The binder covered a surface of a bacterial DUF4160 domain-containing protein made up of a helix bearing both acidic and hydrophobic side chains, the tail that follows it, and neighbouring loops and strand ends. All structures and outcomes described here were predicted by computation, and none was measured.

Target sequence: MPEVLRKQGFTFYFFSDEHLPIHIHVRKGDGEARFEFTNDGKVELKRSVNMKVSELKTAQILAEAYQDEIIDEWVKYFNK

Starting binder sequence: DYRIRPEILRQLLGMAGGMAANVTALLAERPGDRELRRLRDETVRLGAEYAAVLREMLAHPDDHTREQYDRTRDLYRRMNRVRKAFNARVAQ

Predicted starting complex, target first:
Amino acid sequence: MPEVLRKQGFTFYFFSDEHLPIHIHVRKGDGEARFEFTNDGKVELKRSVNMKVSELKTAQILAEAYQDEIIDEWVKYFNK
Amino acid sequence: DYRIRPEILRQLLGMAGGMAANVTALLAERPGDRELRRLRDETVRLGAEYAAVLREMLAHPDDHTREQYDRTRDLYRRMNRVRKAFNARVAQ
């Protein structure tokens, strides 16, 4: 499972799931969340476990801020 | 191998269109902001260029080049950079 980036204690990574839409998993401590990239270039929370609302908000902001890196790495990973 | 699968290309194409539509809608709320208009115009220009490369790749799904692959990465990064500046100004 490739790690894409780490920021503010969050680890952003891809799971082995090849299904679209483009998505990213994030973990911090025991918490985990999954975000999908929408067609308007925004990030939508789809699932979370053991993650505070404040942590989810920060994770969403980070996913949007580093969207270019996440999308580039997703294409490289699932195109192999 | 520089090939990008058609289903991935289709989602990226949709995202380019959505980004262009979003910045256009947000500019319409602030019609006198010349800098915001400049940033929207640049986002749309880069998005159109990105979409053109994606459509070319969709038309030839088994014949992608390193140049096409590298160009999609470059255009997306540049487009996202301009969008970040646009969004920062919207937040002011």

At the start, the binder's N-terminal loop met target N79, its helix 1 ran past target L20 to I22 and N39, and its helix 3 lay along the target helix around D68 and D72. Each step made one change to the running best.

G18->R, in helix 1, was expected to reduce affinity. The glycine had shared a backbone-to-backbone hydrogen bond with target N39, whereas the arginine variant could not be placed reliably. A bulky side chain may not fit so close an approach.

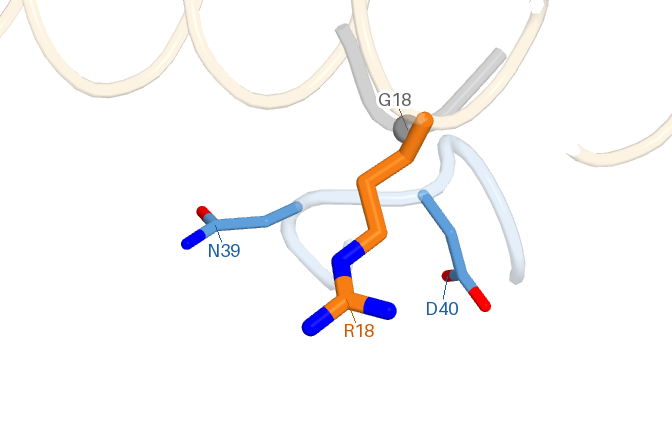
G18->R is shown near target N39 and D40, with the old side chain in gray, the new one in orange and target residues in blue. Here and below, any dashes link polar atoms that lie close in one sampled model; the description keeps to bonds found in a majority of the models.

With E7->Y, also in helix 1, expected affinity stayed about the same. The glutamate had rested against target L20, while the tyrosine lay against target E18 and hydrogen-bonded to its backbone. Losses elsewhere, including the contact of binder I8 with target W74, may have offset the gains.

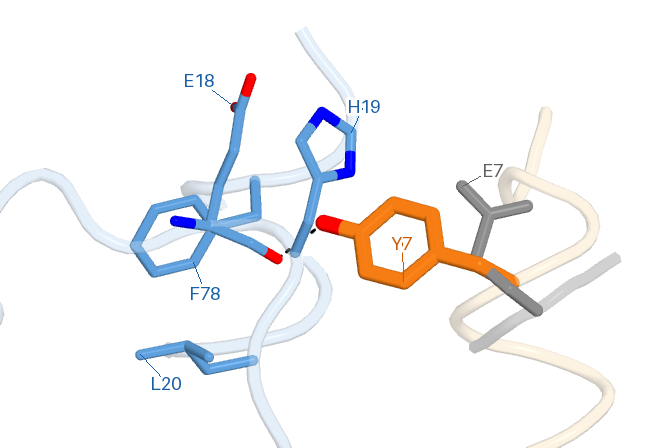
E7->Y is shown with target E18, H19, L20 and F78.

The loop change R5->P made little difference to predicted affinity. Arginine had hydrogen-bonded to the backbone of target F78 and, through its own backbone, to target N79. Proline, which lacks an amide hydrogen, only packed against N79. Binder Y69 gained contact with target V75, but binder I4 and I8 lost packing.

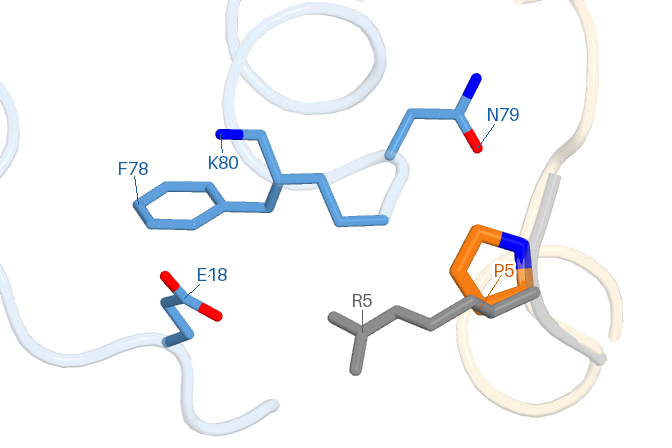
R5->P is shown with target E18, F78, N79 and K80.

R3->K, in the same loop, was expected to leave affinity essentially unchanged. Both residues hydrogen-bonded to target N79 through their backbone, so the side chain probably mattered little.

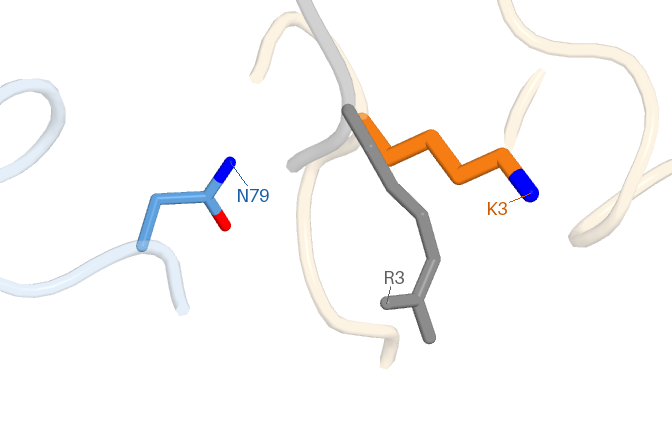
R3->K is shown beside target N79.

In helix 1, N22->W had no clear effect on expected affinity. Asparagine had only grazed target D40 and K42. The larger tryptophan settled against K42, and binder N80 and R83 gained hydrogen bonds to target D68 and the E64 backbone, respectively, all without evident benefit.

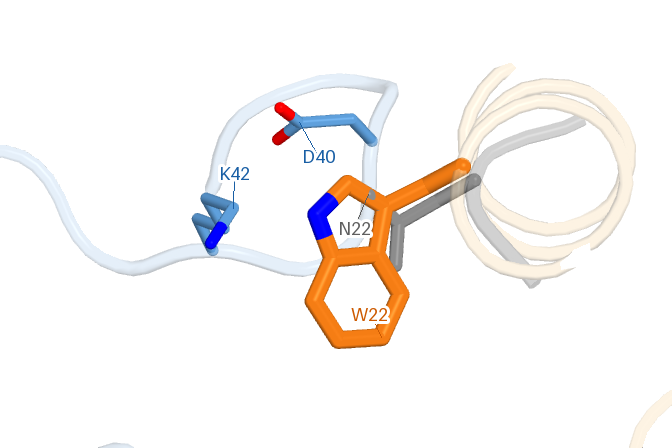
N22->W is shown with target D40 and K42.

R5->L was expected to enhance affinity, and this variant replaced the starting design as the running best. Leucine gave up the bond to target F78 but, unlike proline, kept the backbone hydrogen bond to target N79. Binder Y69 now touched target V75, and binder N80 engaged target Q67 and D68. An uncharged residue that preserves the backbone bond may seat the binder better.

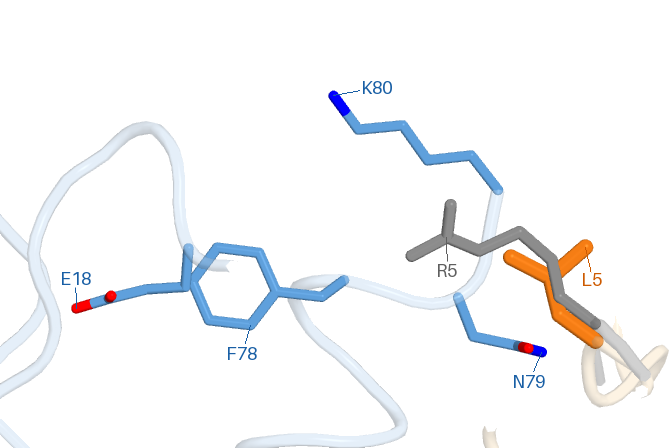
R5->L is shown with target E18, F78, N79 and K80.

I8->Q, in helix 1, was expected to reduce affinity sharply. Both side chains merely brushed target L20, W74, V75, F78 and N79, so their direct contacts did not explain the drop. A long polar side chain may be poorly accommodated in this largely hydrophobic patch. Binder Y69 also traded packing against target V75 for a hydrogen bond to target D72.

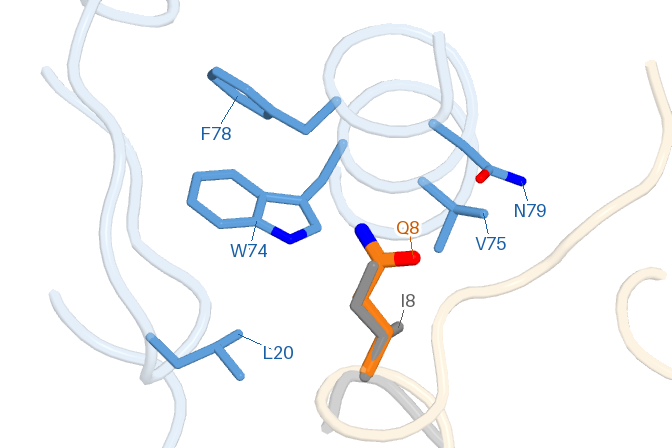
I8->Q is shown among target L20, W74, V75, F78 and N79.

Further along helix 1, M15->L lowered the expected affinity. Methionine had reached both target F37 and N39, whereas leucine met only F37. The backbone bond to N39 shifted from binder M19 to G18, and binder I4 and Y69 lost contact with target V75. The longer, unbranched methionine probably fitted this site better.

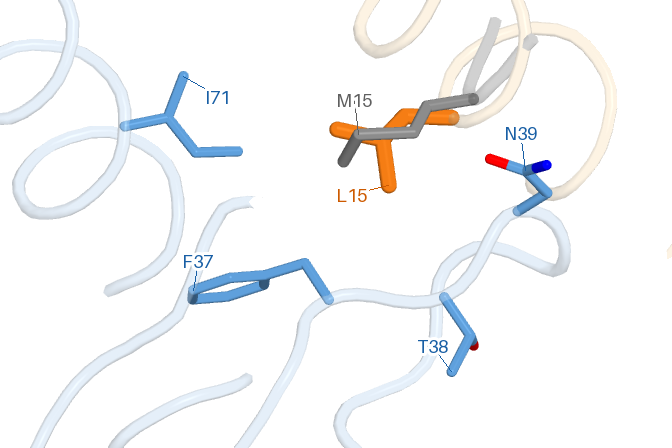
M15->L is shown with target F37, T38, N39 and I71.

K84->M, in helix 3, was expected to enhance affinity and was carried forward alongside L5. Lysine had touched target A65 and hydrogen-bonded to its backbone. Methionine lost that bond but lay against both target E64 and A65. Nonpolar packing may suit this spot better than a charge, even though binder M15 and M19 lost contacts with target N39.

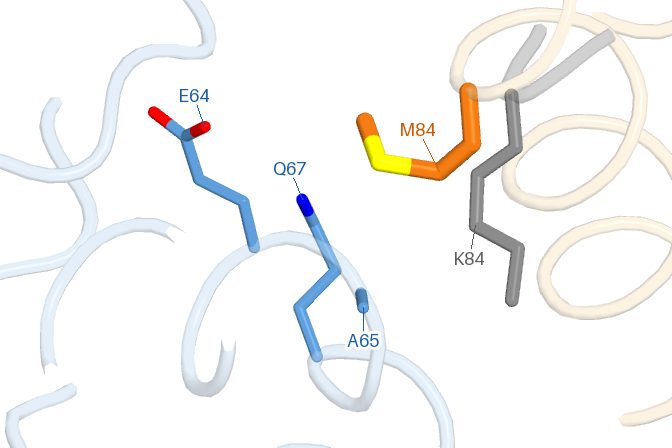
K84->M is shown with target E64, A65 and Q67.

For N87->E, one helical turn further on, the prediction was reduced affinity. Asparagine had made no lasting contact with the target, and glutamate formed a salt bridge with target K42. However, binder N80 lost its hydrogen bond to the backbone of target A65, which may have outweighed the new ion pair.

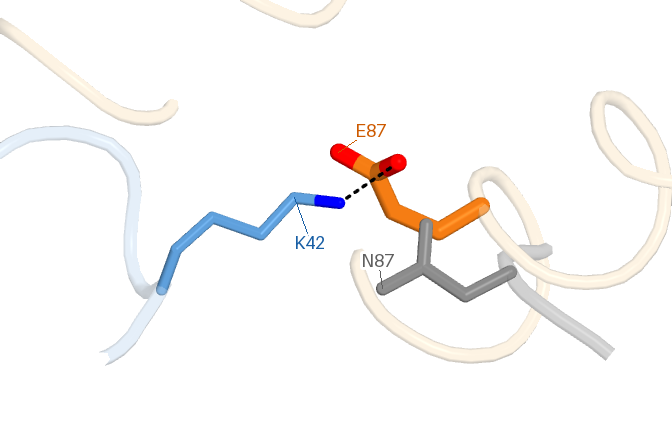
N87->E is shown beside target K42.

R73->A, in helix 3, was expected to reduce affinity. Arginine had packed against target D72 and formed a salt bridge with it, while lying near the like charge of target K76. Alanine scarcely reached D72, suggesting that the lost contact cost more than any relief from repulsion returned.

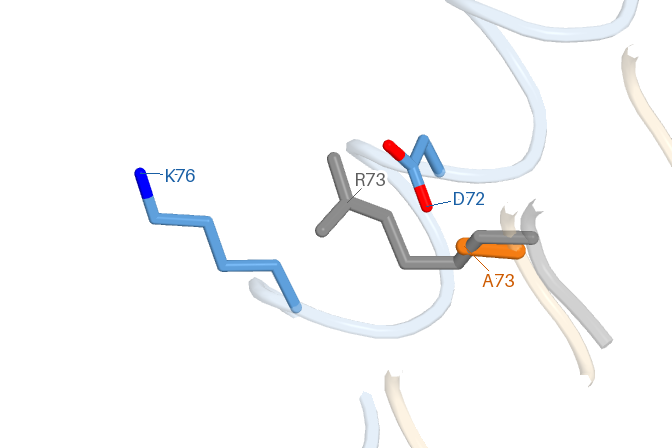
R73->A is shown with target D72 and K76.

The step Y76->I, in the same helix, brought a large fall in expected affinity. Tyrosine had spanned target Q67, D68 and I71 and hydrogen-bonded to Q67. Isoleucine touched target D68 and D72, and binder N80 also let go of Q67. The short, branched side chain probably lacked the reach to cover I71.

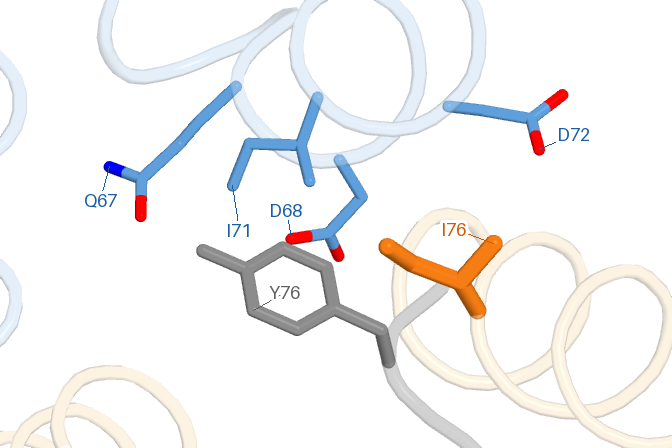
Y76->I is shown with target Q67, D68, I71 and D72.

R73->Y was expected to reduce affinity greatly. Tyrosine still lay against target D72, without the salt bridge, and binder Y69 gained a hydrogen bond to that aspartate. Alanine had lost the bridge at less cost, so the rigid ring may itself fit poorly, although the contacts did not show how.

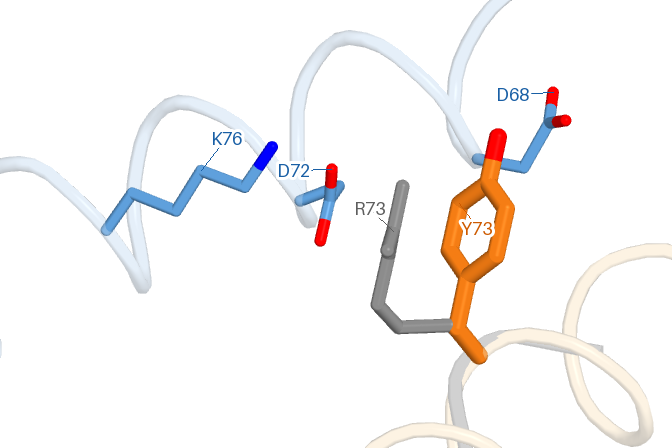
R73->Y is shown with target D68, D72 and K76.

With Y76->R, affinity was expected to rise, and the change joined L5 and M84 in the running best. Arginine gave up the tyrosine's contacts with target Q67 and D68, but stayed against target I71 and added a salt bridge to target D72. Binder N22 and R83 gained hydrogen bonds to the backbones of target D40 and E64, respectively. A long aliphatic stem with a charged tip plausibly suits a hydrophobic residue next to an acidic one.

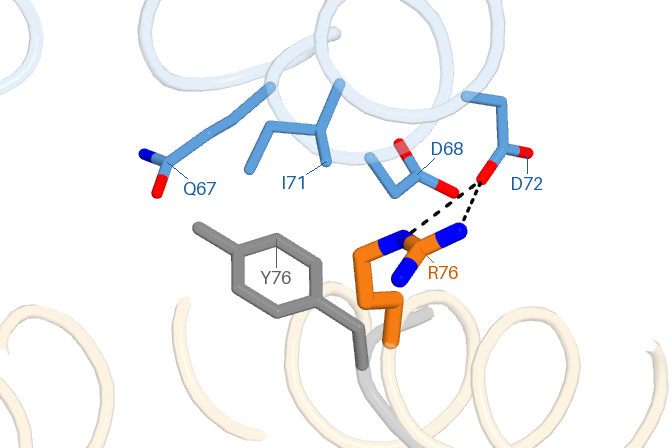
Y76->R is shown with target Q67, D68, I71 and D72.

I8->T left predicted affinity about level and was not retained. In the running best, isoleucine rested on target L20, whereas threonine only skimmed it and target W74, V75 and N79. Because threonine is polar but branched like isoleucine, the earlier glutamine penalty may have reflected length or shape more than polarity alone.

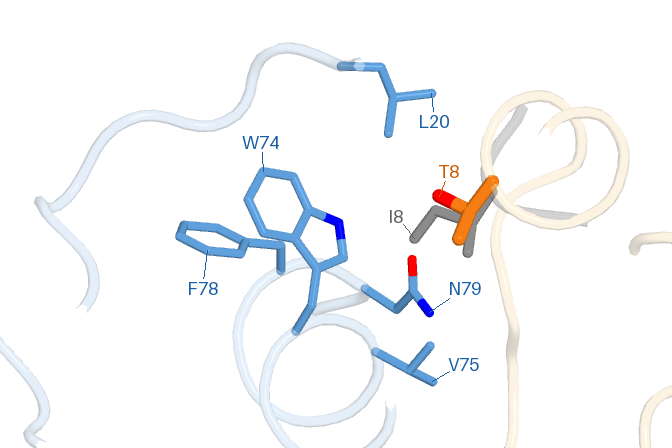
I8->T is shown among target L20, W74, V75, F78 and N79.

N80->S, in helix 3, was expected to reduce affinity substantially. Serine preserved the packing and hydrogen bond with target D68 but not the bond to the backbone of target A65, and binder M84 also came away from A65. As with N87->E, the result suggested that the asparagine's link to A65 mattered.

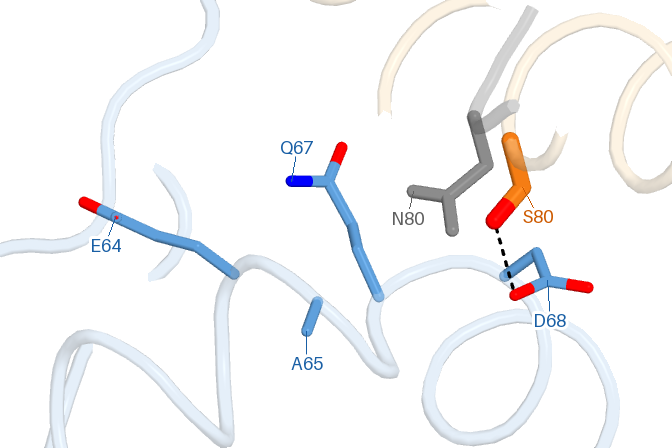
N80->S is shown with target E64, A65, Q67 and D68.

After R73->Q, expected affinity was much the same, and arginine stayed in the running best. Glutamine kept the packing against target D72 without a salt bridge. A flexible polar side chain thus appeared sufficient, at least once binder R76 also paired with D72.

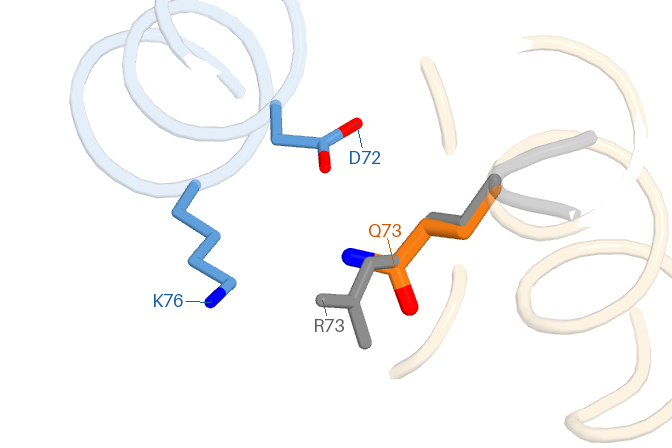
R73->Q is shown with target D72 and K76.

R3->Q was expected neither to enhance nor to reduce affinity appreciably, and was not kept. The backbone hydrogen bond to target N79 persisted, as it had with lysine, suggesting that this loop position did not need a positive charge.

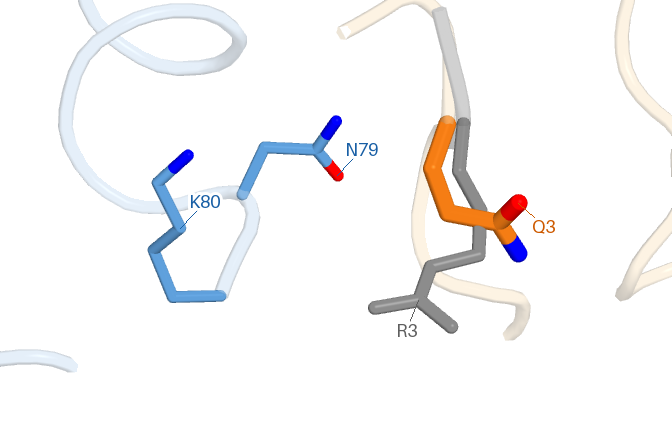
R3->Q is shown with target N79 and K80.

The overall best design carried R5->L, Y76->R and K84->M. It was expected to have much higher affinity than the starting binder, and its interface was predicted with confidence.

Final binder sequence: DYRILPEILRQLLGMAGGMAANVTALLAERPGDRELRRLRDETVRLGAEYAAVLREMLAHPDDHTREQYDRTRDLRRRMNRVRMAFNARVAQ

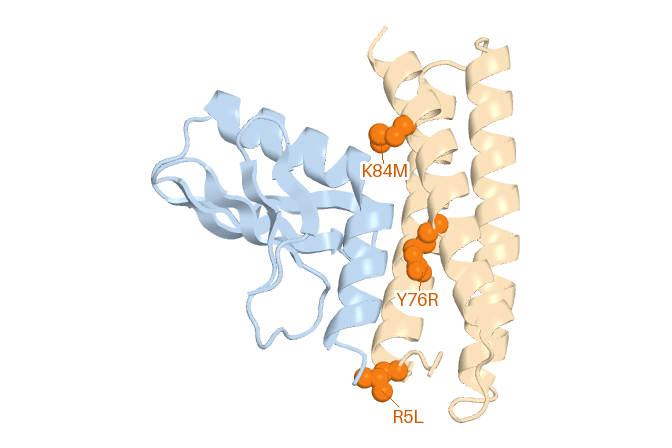
The whole final complex is shown with the target in pale blue, the binder in pale orange and the side chains that differ from the start as orange spheres.

Against this target, the predictions favored a binder whose helix 3 followed the target helix from E64 to V75. They preferred methionine at binder position 84 against target A65, asparagine at 80 linking target D68 to the A65 backbone, and arginine at 76 covering target I71 while pairing with D72. Binder position 73 was best served by a long, flexible polar residue, arginine or glutamine, against target D72. In helix 1, the predictions favored methionine at 15 against target F37 and I71, glycine at 18, and a compact branched residue at 8. Binder Q11, which held target P21, I22 and F37, was never varied. The binder's loop hydrogen-bonded to target N79 through its backbone, with leucine preferred at 5 and latitude at 3.

The predictions disfavored glutamine at binder position 8, leucine at 15, arginine at 18, alanine or tyrosine at 73, isoleucine at 76 and serine at 80. New contacts alone were not enough, since aromatic residues at 7 and 22 left expected affinity about level, and a glutamate at 87 lowered it despite forming a salt bridge.